# Tuning a helical minibinder against a Caenorhabditis SCP domain protein

The starting design was an 80-residue, three-helix minibinder set against an SCP domain-containing protein from Caenorhabditis.

Target sequence: MKILLLFSAFAVAVSAVEWSELDFYNMLRREFAKSNAIPDMWKLTWDKNLEVLANKFDCNDRAVRKNYRYFLTDGRPRNESKMVDADTLNWMMETEKTNPAELTNTVKEWEKTSARFFEYVNNIQTKMACGYPLTQCKRNFGIMGDIFYNRVCLFGPHTKLGFYPPVDQHSGKIPGSQCGPNGKNEDGLCVPK

Starting binder: MSEEEEKEEFREDLLELIEFAHYVVDHADELGLSVDEVEKKLKKYAKELAKKLGDKEYKKKLKKRADQRIKSYKKFKKSQ

Folding the sequences together gives this model.
Amino acid sequence: MKILLLFSAFAVAVSAVEWSELDFYNMLRREFAKSNAIPDMWKLTWDKNLEVLANKFDCNDRAVRKNYRYFLTDGRPRNESKMVDADTLNWMMETEKTNPAELTNTVKEWEKTSARFFEYVNNIQTKMACGYPLTQCKRNFGIMGDIFYNRVCLFGPHTKLGFYPPVDQHSGKIPGSQCGPNGKNEDGLCVPK
Amino acid sequence: MSEEEEKEEFREDLLELIEFAHYVVDHADELGLSVDEVEKKLKKYAKELAKKLGDKEYKKKLKKRADQRIKSYKKFKKSQ
Repeated sequence: MKILLLFSAFAVAVSAVEWSELDFYNMLRREFAKSNAIPDMWKLTWDKNLEVLANKFDCNDRAVRKNYRYFLTDGRPRNESKMVDADTLNWMMETEKTNPAELTNTVKEWEKTSARFFEYVNNIQTKMACGYPLTQCKRNFGIMGDIFYNRVCLFGPHTKLGFYPPVDQHSGKIPGSQCGPNGKNEDGLCVPK
Repeated sequence: MSEEEEKEEFREDLLELIEFAHYVVDHADELGLSVDEVEKKLKKYAKELAKKLGDKEYKKKLKKRADQRIKSYKKFKKSQ
């Protein structure tokens, strides 16, 4: 009994050392930067002011605010979600090569509301927090019905999407190599000096 | 639909397809969906979005994006 419970408790403890939301999104950002040769992806820190705002989020008023962008979720992205996100990045890289003005216009249009998955891989953000919206958050997918979200994550301080696909994944760009004068590389993410 | 309105619709359709694909892929096990059922849902939604578009190239691009997400999902499932 005790030995069996220790194995179960050990397995549960290993599973319970699951990522906090902060650690999870930073893991995704690091892996995304490494996989796509993004040199300027910033590591996020949890922001208590954003947490207050996340817990006051009103899905009936989804305007982008002064110091943050938003992402609606019903759970953390999984490994297969990284594959879906990579497919979108590949589309952006192809579009940049063939019609860069259209990519620019598309990003500007997505900046008006939420860019969905782009929000948690938006390289220029340095702060995040998540909370429970005050109102019901849903997306209508036409004849496919409604999807309900019970969580919102805010990313700040920028209201713009800074992310553009790398022009050339084979250019030799190194994750964490372009953190500016006040940043340094921490295993592929930019952190303050 | 004017040419500019169609471009704006296509840009939103790309984002909606991405969000729907993300949801279906992430919840496939919870929803009891087989790989074939995920493929059918993604193709059906891409077709629904494409109905609003007149430009054949935009329709083709939406279908291609859905097909690539299906391919990526199948590859992921095989690797599990």

Helix 1 formed most of the interface. Its Leu14, Leu15 and Ile18 lay against a patch including the target's Trp91, Trp110 and Phe117, while its glutamates paired with target arginines. Helix 2 covered the target's Phe141 to Met144 stretch, and helix 3 followed the target helix bearing Val84 and Asp87.

All structures and outcomes here are computed predictions, untested in the lab. Each step mutated the template, meaning the best binder so far.

1. The first step changed Glu19 to Asn, Glu30 to Trp and Tyr45 to Trp. Glu19 had formed salt bridges with the target's Arg116 and Arg139, Glu30 had paired with its Arg78, and Tyr45 had rested on its Phe141 and Met144. By the model, the variant was far less likely to bind, and it had no reliable pose. Losing charge pairs while adding bulky rings could explain this, though the mutations cannot be judged separately.

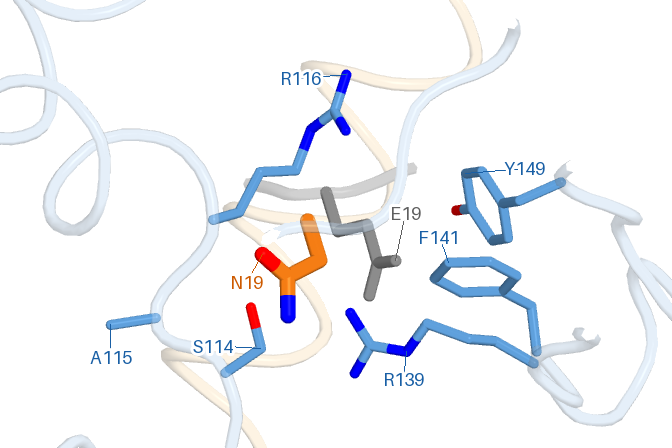
Binder Glu19 to Asn, with the old side chain gray, the new one orange and target residues, including Arg116, Arg139 and Tyr149, blue. Only one of the repeated predictions is pictured each time, with dashes for its possible hydrogen bonds; some don't hold up in repeat predictions, and the text doesn't count them.

2. Next came His22 to Leu and Glu48 to Phe. His22 had hydrogen-bonded to the target's Ser81 and touched its Tyr120, while Glu48 had bonded to the backbone of target Ile143. The model rated binding far less likely and could not place the binder with confidence. Neither new side chain can form hydrogen bonds, which may have been the cost.

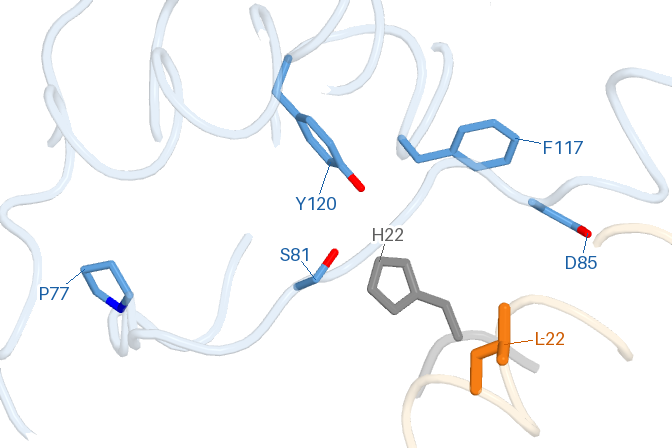
Binder His22 to Leu, near target Ser81, Asp85 and Tyr120.

3. This step combined Phe20 to Val, Lys64 to Tyr and Ser72 to Lys. Phe20 had leaned on the target's Phe141 and Met144, Lys64 had paired with its Glu94, and Ser72 had hydrogen-bonded to its Asp87. Predicted binding became far less likely, leaving the starting design as the template. With no trustworthy pose to inspect, reduced hydrophobic cover and a lost salt bridge were only candidate causes.

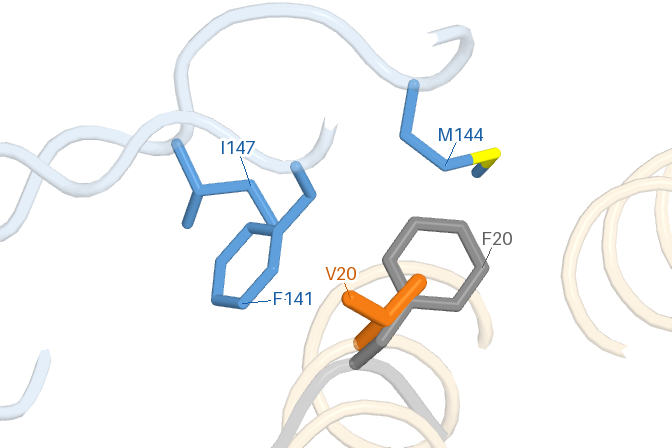
Binder Phe20 to Val, beside target Phe141, Met144 and Ile147.

4. The mutations were Glu12 to Arg, Lys41 to Tyr and Ser72 to Arg. The old residues had contacted the target's Arg116, Met144 and Asp87, respectively. This design was more likely to bind, by the model, and became the template. Arg12 formed a salt bridge with target Glu109, and Tyr41 covered target Ile143 and Met144. Arg72 lay along the target's Met83 and Ala86 and paired with its Asp87. Better charge matching and broader packing probably helped, though no mutation was tested alone.

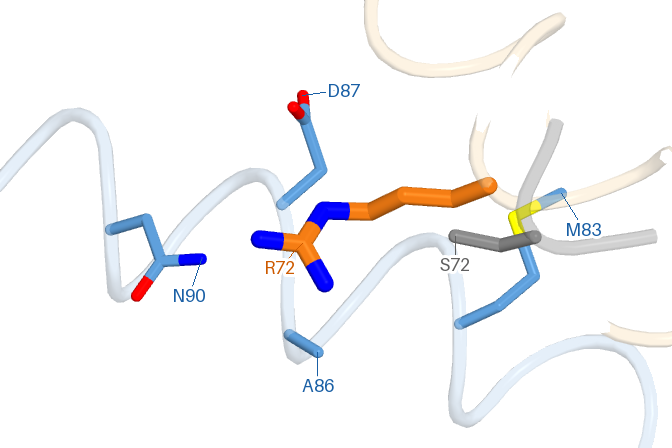
Binder Ser72 to Arg, with target Met83, Ala86 and Asp87.

5. Glu8 to Gln was joined by Leu14 to Lys and Phe76 to Met. Glu8 had sat near the like-charged target Glu109, Leu14 against target Trp91, and Phe76 against target Asn79 and Glu80. The result was far less likely to bind in the model. The binder adopted a different pose, with Gln8 on target Trp91, Lys14 paired with target Asp85 and Met76 lacking a stable partner. Putting a charge into the hydrophobic patch may have driven the shift.

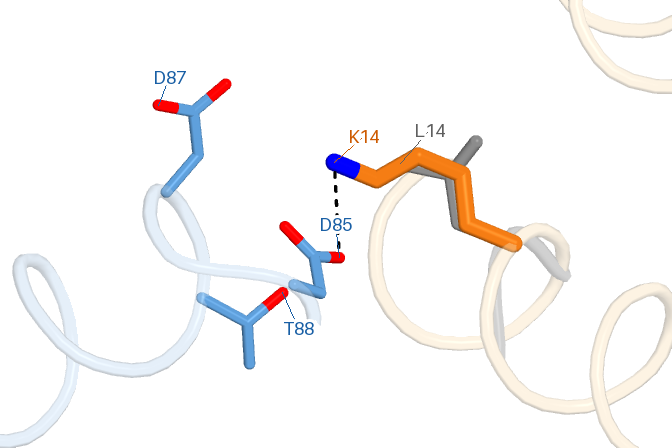
Binder Leu14 to Lys near target Asp85, Asp87 and Thr88, with the old binder laid onto the new pose.

6. The next variant carried Glu19 to Tyr, Tyr23 to Phe and Phe76 to Tyr. Glu19 had paired with the target's Arg139, Tyr23 had touched its Phe141, Met144 and Ile147, and Phe76 had met its Asn79 and Glu80. Binding was judged far less likely by the model, and no dependable pose emerged. As in step 1, the acid at position 19 was gone, suggesting that it mattered, although other mutations accompanied it both times.

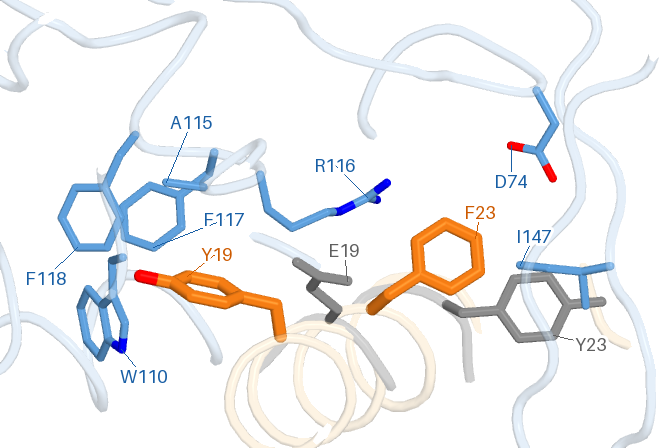
Binder Glu19 to Tyr and Tyr23 to Phe, laid onto the earlier design's pose, with target residues including Arg116, Phe117 and Ile147.

7. Helix 3 received Gln68 to Ser and Arg69 to Phe. Gln68 had only grazed the target's Asp87, while Arg69 had formed a salt bridge with it. The model found this variant more likely to bind, and both mutations were carried forward. Ser68 hydrogen-bonded to Asp87, and Phe69 settled against that residue and target Val84. With binder Arg72 already pairing with the aspartate, position 69 may have been better spent on a ring covering the nonpolar valine.

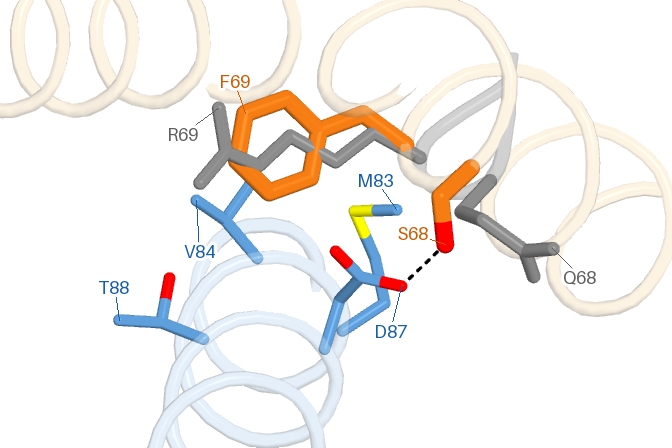
Binder Arg69 to Phe and Gln68 to Ser, with target Met83, Val84, Asp87 and Thr88.

8. Asp26 to Asn came with Lys78 to Ala. Asp26 had hydrogen-bonded to the target's Arg78 and Ser81, close to its negative Glu80, whereas the binder's Lys78 had no lasting contact. The variant was about as likely to bind, by the model, so the template stayed. Asn26 kept both partners and removed the like-charge pairing, but binder Glu30 lost its salt bridge to target Arg78, perhaps offsetting any benefit.

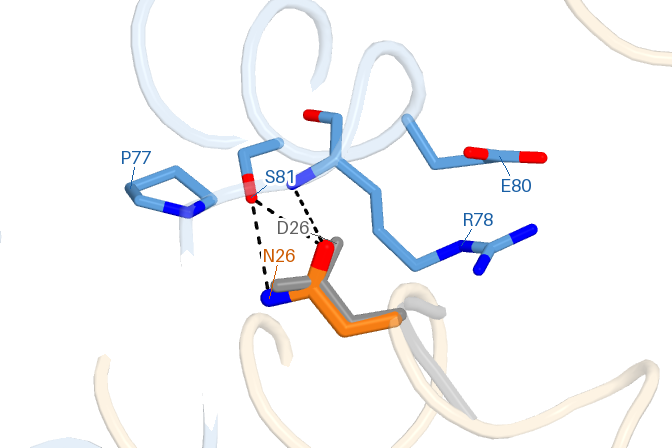
Binder Asp26 to Asn, among target Arg78, Glu80 and Ser81.

9. This step changed Glu16 to Lys and Leu31 to Met. Glu16 had paired with target Arg139, and Leu31 had just brushed target Met144. The predicted likelihood of binding hardly moved, and neither mutation was kept. Lys16 made only glancing contact, while Met31 rested on Met144. Either the salt bridge was dispensable or the added packing made up for it.

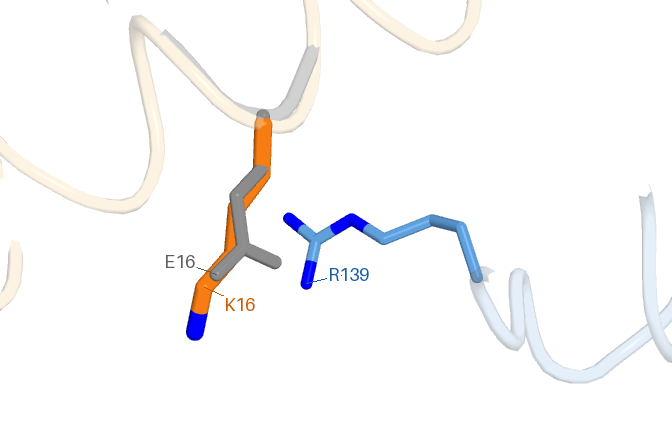
Binder Glu16 to Lys, beside target Arg139.

10. Glu8 to Lys, Ala21 to Val and Asp26 to Asn were tried together. Glu8 and Asp26 had sat near the target's acidic Glu109 and Glu80, respectively, and Ala21 had touched its Val84. The model saw binding as about equally likely, and the template stood. Lys8 scarcely reached Glu109, Val21 stayed on Val84, and Asn26 behaved as in step 8. The like-charge pairings therefore seemed to cost little.

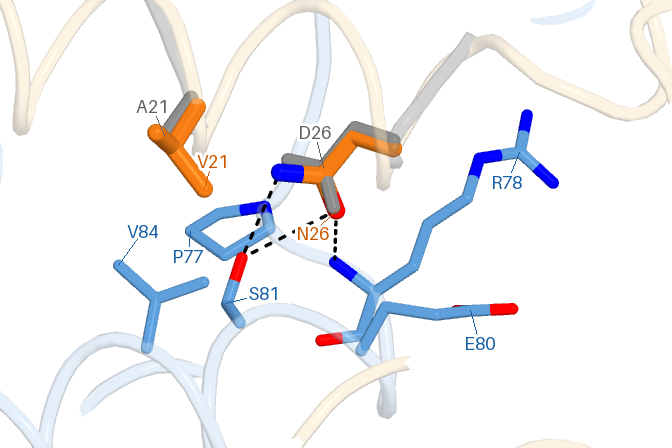
Binder Asp26 to Asn and Ala21 to Val, with target Arg78, Glu80, Ser81 and Val84.

11. Neighbouring residues changed next, Phe20 to Leu and Ala21 to Gly. Phe20 had spanned the target's Phe141, Ile143 and Met144, and Ala21 had met its Val84. By the model, this design was less likely to bind. Leu20 reached only Phe141, Gly21 almost lost Val84, and binder Tyr23 also parted from Phe141. Thinner hydrophobic packing was a likely cause, consistent with step 3, and glycine may also have loosened the helix.

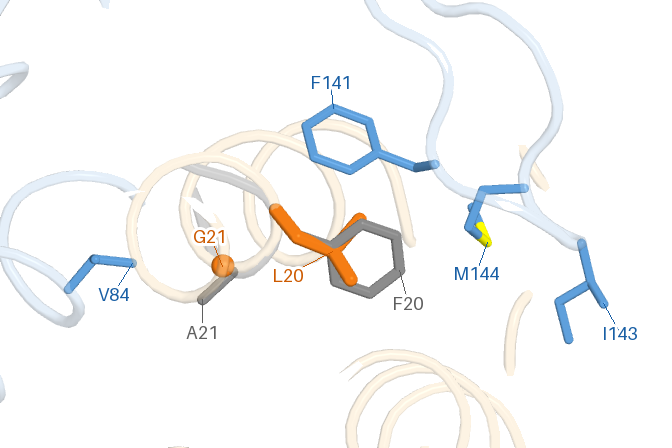
Binder Phe20 to Leu and Ala21 to Gly, with target Val84, Phe141, Ile143 and Met144.

12. Glu8 to His was paired with Arg12 to Pro. Both old residues had faced target Glu109, Glu8 as a like charge and Arg12 in a salt bridge. Modelled binding became far less likely. His8 had no steady partner, Pro12 touched target Trp110 instead of Glu109, and binder Arg11 lost contacts, including its backbone hydrogen bond to Trp110. Proline lacks the amide hydrogen a helix relies on, so it may have distorted this stretch as well as removing the charge pair.

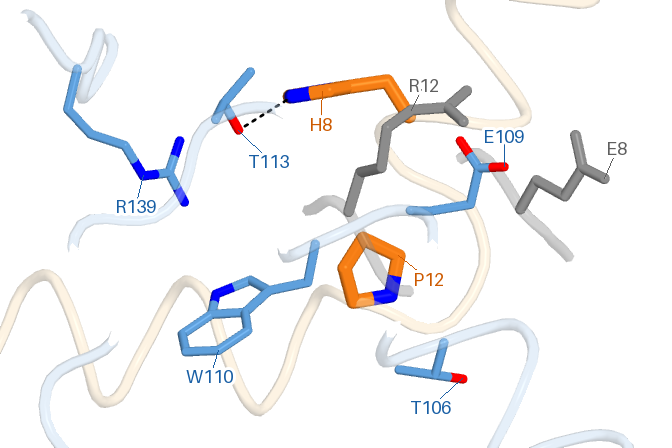
Binder Arg12 to Pro and Glu8 to His, near target Thr106, Glu109 and Trp110.

13. The mutations here were Tyr41 to Lys, Ser68 to His and Arg72 to Ser. Tyr41 had covered target Ile143 and Met144, while Ser68 and Arg72 had both engaged target Asp87. The variant was roughly as likely to bind in the model and was not adopted. Lys41 packed against the same residues, His68 barely met Asp87, and Ser72 hydrogen-bonded to it. This hinted that the earlier gains owed more to Arg12 and Phe69, though neither was isolated.

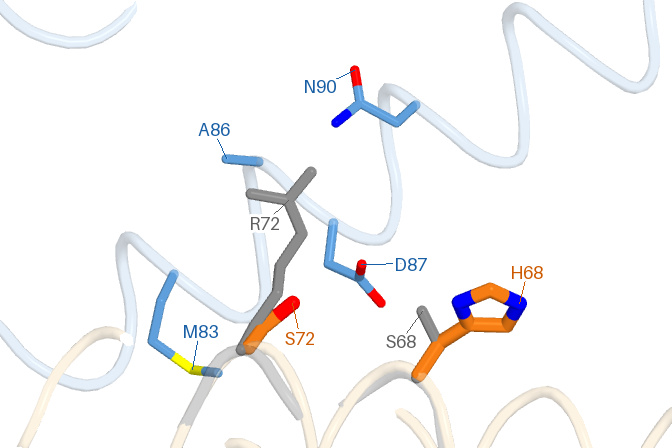
Binder Arg72 to Ser and Ser68 to His, with target Met83, Asp87 and Asn90.

14. Val25 to Lys was combined with Phe76 to Tyr. Val25 had nestled against the target's Glu80, Met83 and Val84, and Phe76 had also touched Glu80. The model ranked the result as less likely to bind. Lys25 now lay on target Ser81 and Met83, and Tyr76 moved to Met83. A long, charged side chain probably suited this partly nonpolar spot less well than valine, though the tyrosine may have contributed.

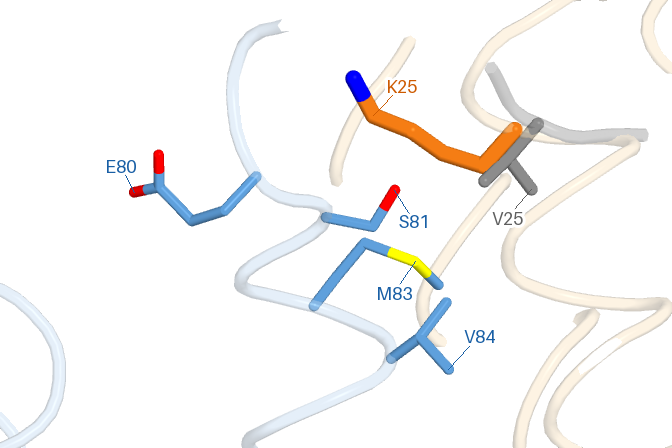
Binder Val25 to Lys, with target Glu80, Ser81, Met83 and Val84.

15. Helix 1 received Arg11 to Thr and Leu15 to Tyr. Arg11 had paired with the target's Glu102 and run along its Asn105, Thr106 and Glu109, while Leu15 had sat on its Trp110 and Ala115. This variant was far less likely to bind, by the model. Thr11 no longer reached Glu102 or Asn105, and Tyr15 kept Trp110 but traded Ala115 for target Ser114. Binder Glu19 also lost its hydrogen bond to target Tyr149. Both the shorter reach and the added bulk may have hurt.

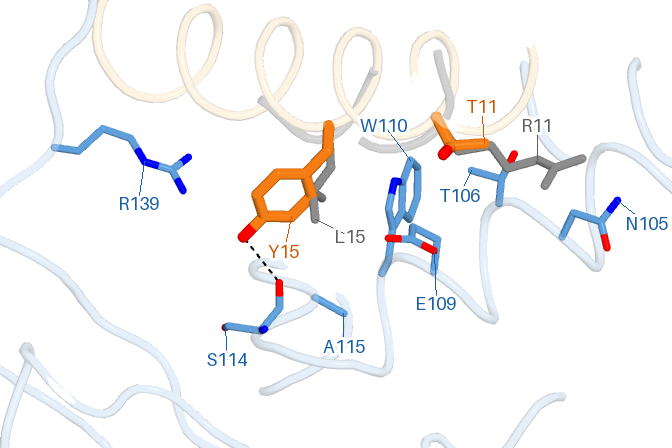
Binder Arg11 to Thr and Leu15 to Tyr, with target residues including Thr106, Glu109, Trp110 and Ser114.

The best design was the template from step 7, which the model found far more likely to bind than the start. It carried Glu12 to Arg, Lys41 to Tyr, Gln68 to Ser, Arg69 to Phe and Ser72 to Arg, and its interface was predicted with confidence.

Final binder: MSEEEEKEEFRRDLLELIEFAHYVVDHADELGLSVDEVEKYLKKYAKELAKKLGDKEYKKKLKKRADSFIKRYKKFKKSQ

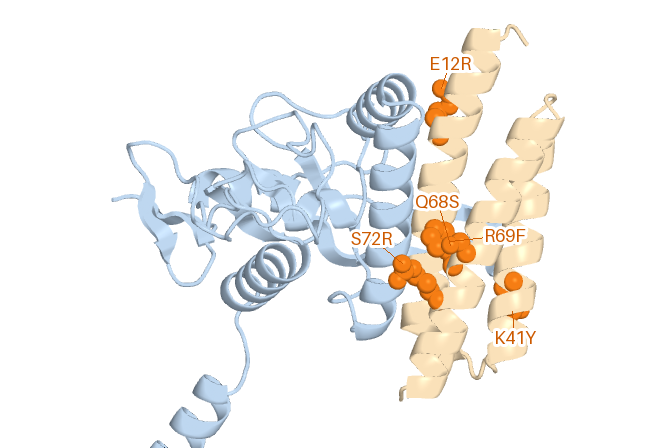
The final complex, with the target pale blue, the binder pale orange and side chains that differ from the start as orange spheres.

For this target, the predictions favored a hydrophobic centre on helix 1: leucines at 14 and 15 against the target's tryptophans, a full aromatic ring at 20 over its Phe141 and Met144, and compact nonpolar residues at 21 and 25 by its Val84. Around that centre, they favored matched polar partners: arginines at 11 and 12 for target Glu102 and Glu109, an acid at 19 for target Arg139, and a hydrogen-bonding residue at 22. On helix 3, the preferred arrangement put Phe69 over target Val84, with polar neighbours serving target Asp87.

Binder positions 8, 16, 26, 41, 68 and 72 tolerated some alternatives. Because mutations always came in groups, the warnings are inferences, but the predictions argued against placing lysine at 14 or 25, shrinking residue 11 or 20, removing the acid at 19, or putting proline or glycine into helix 1.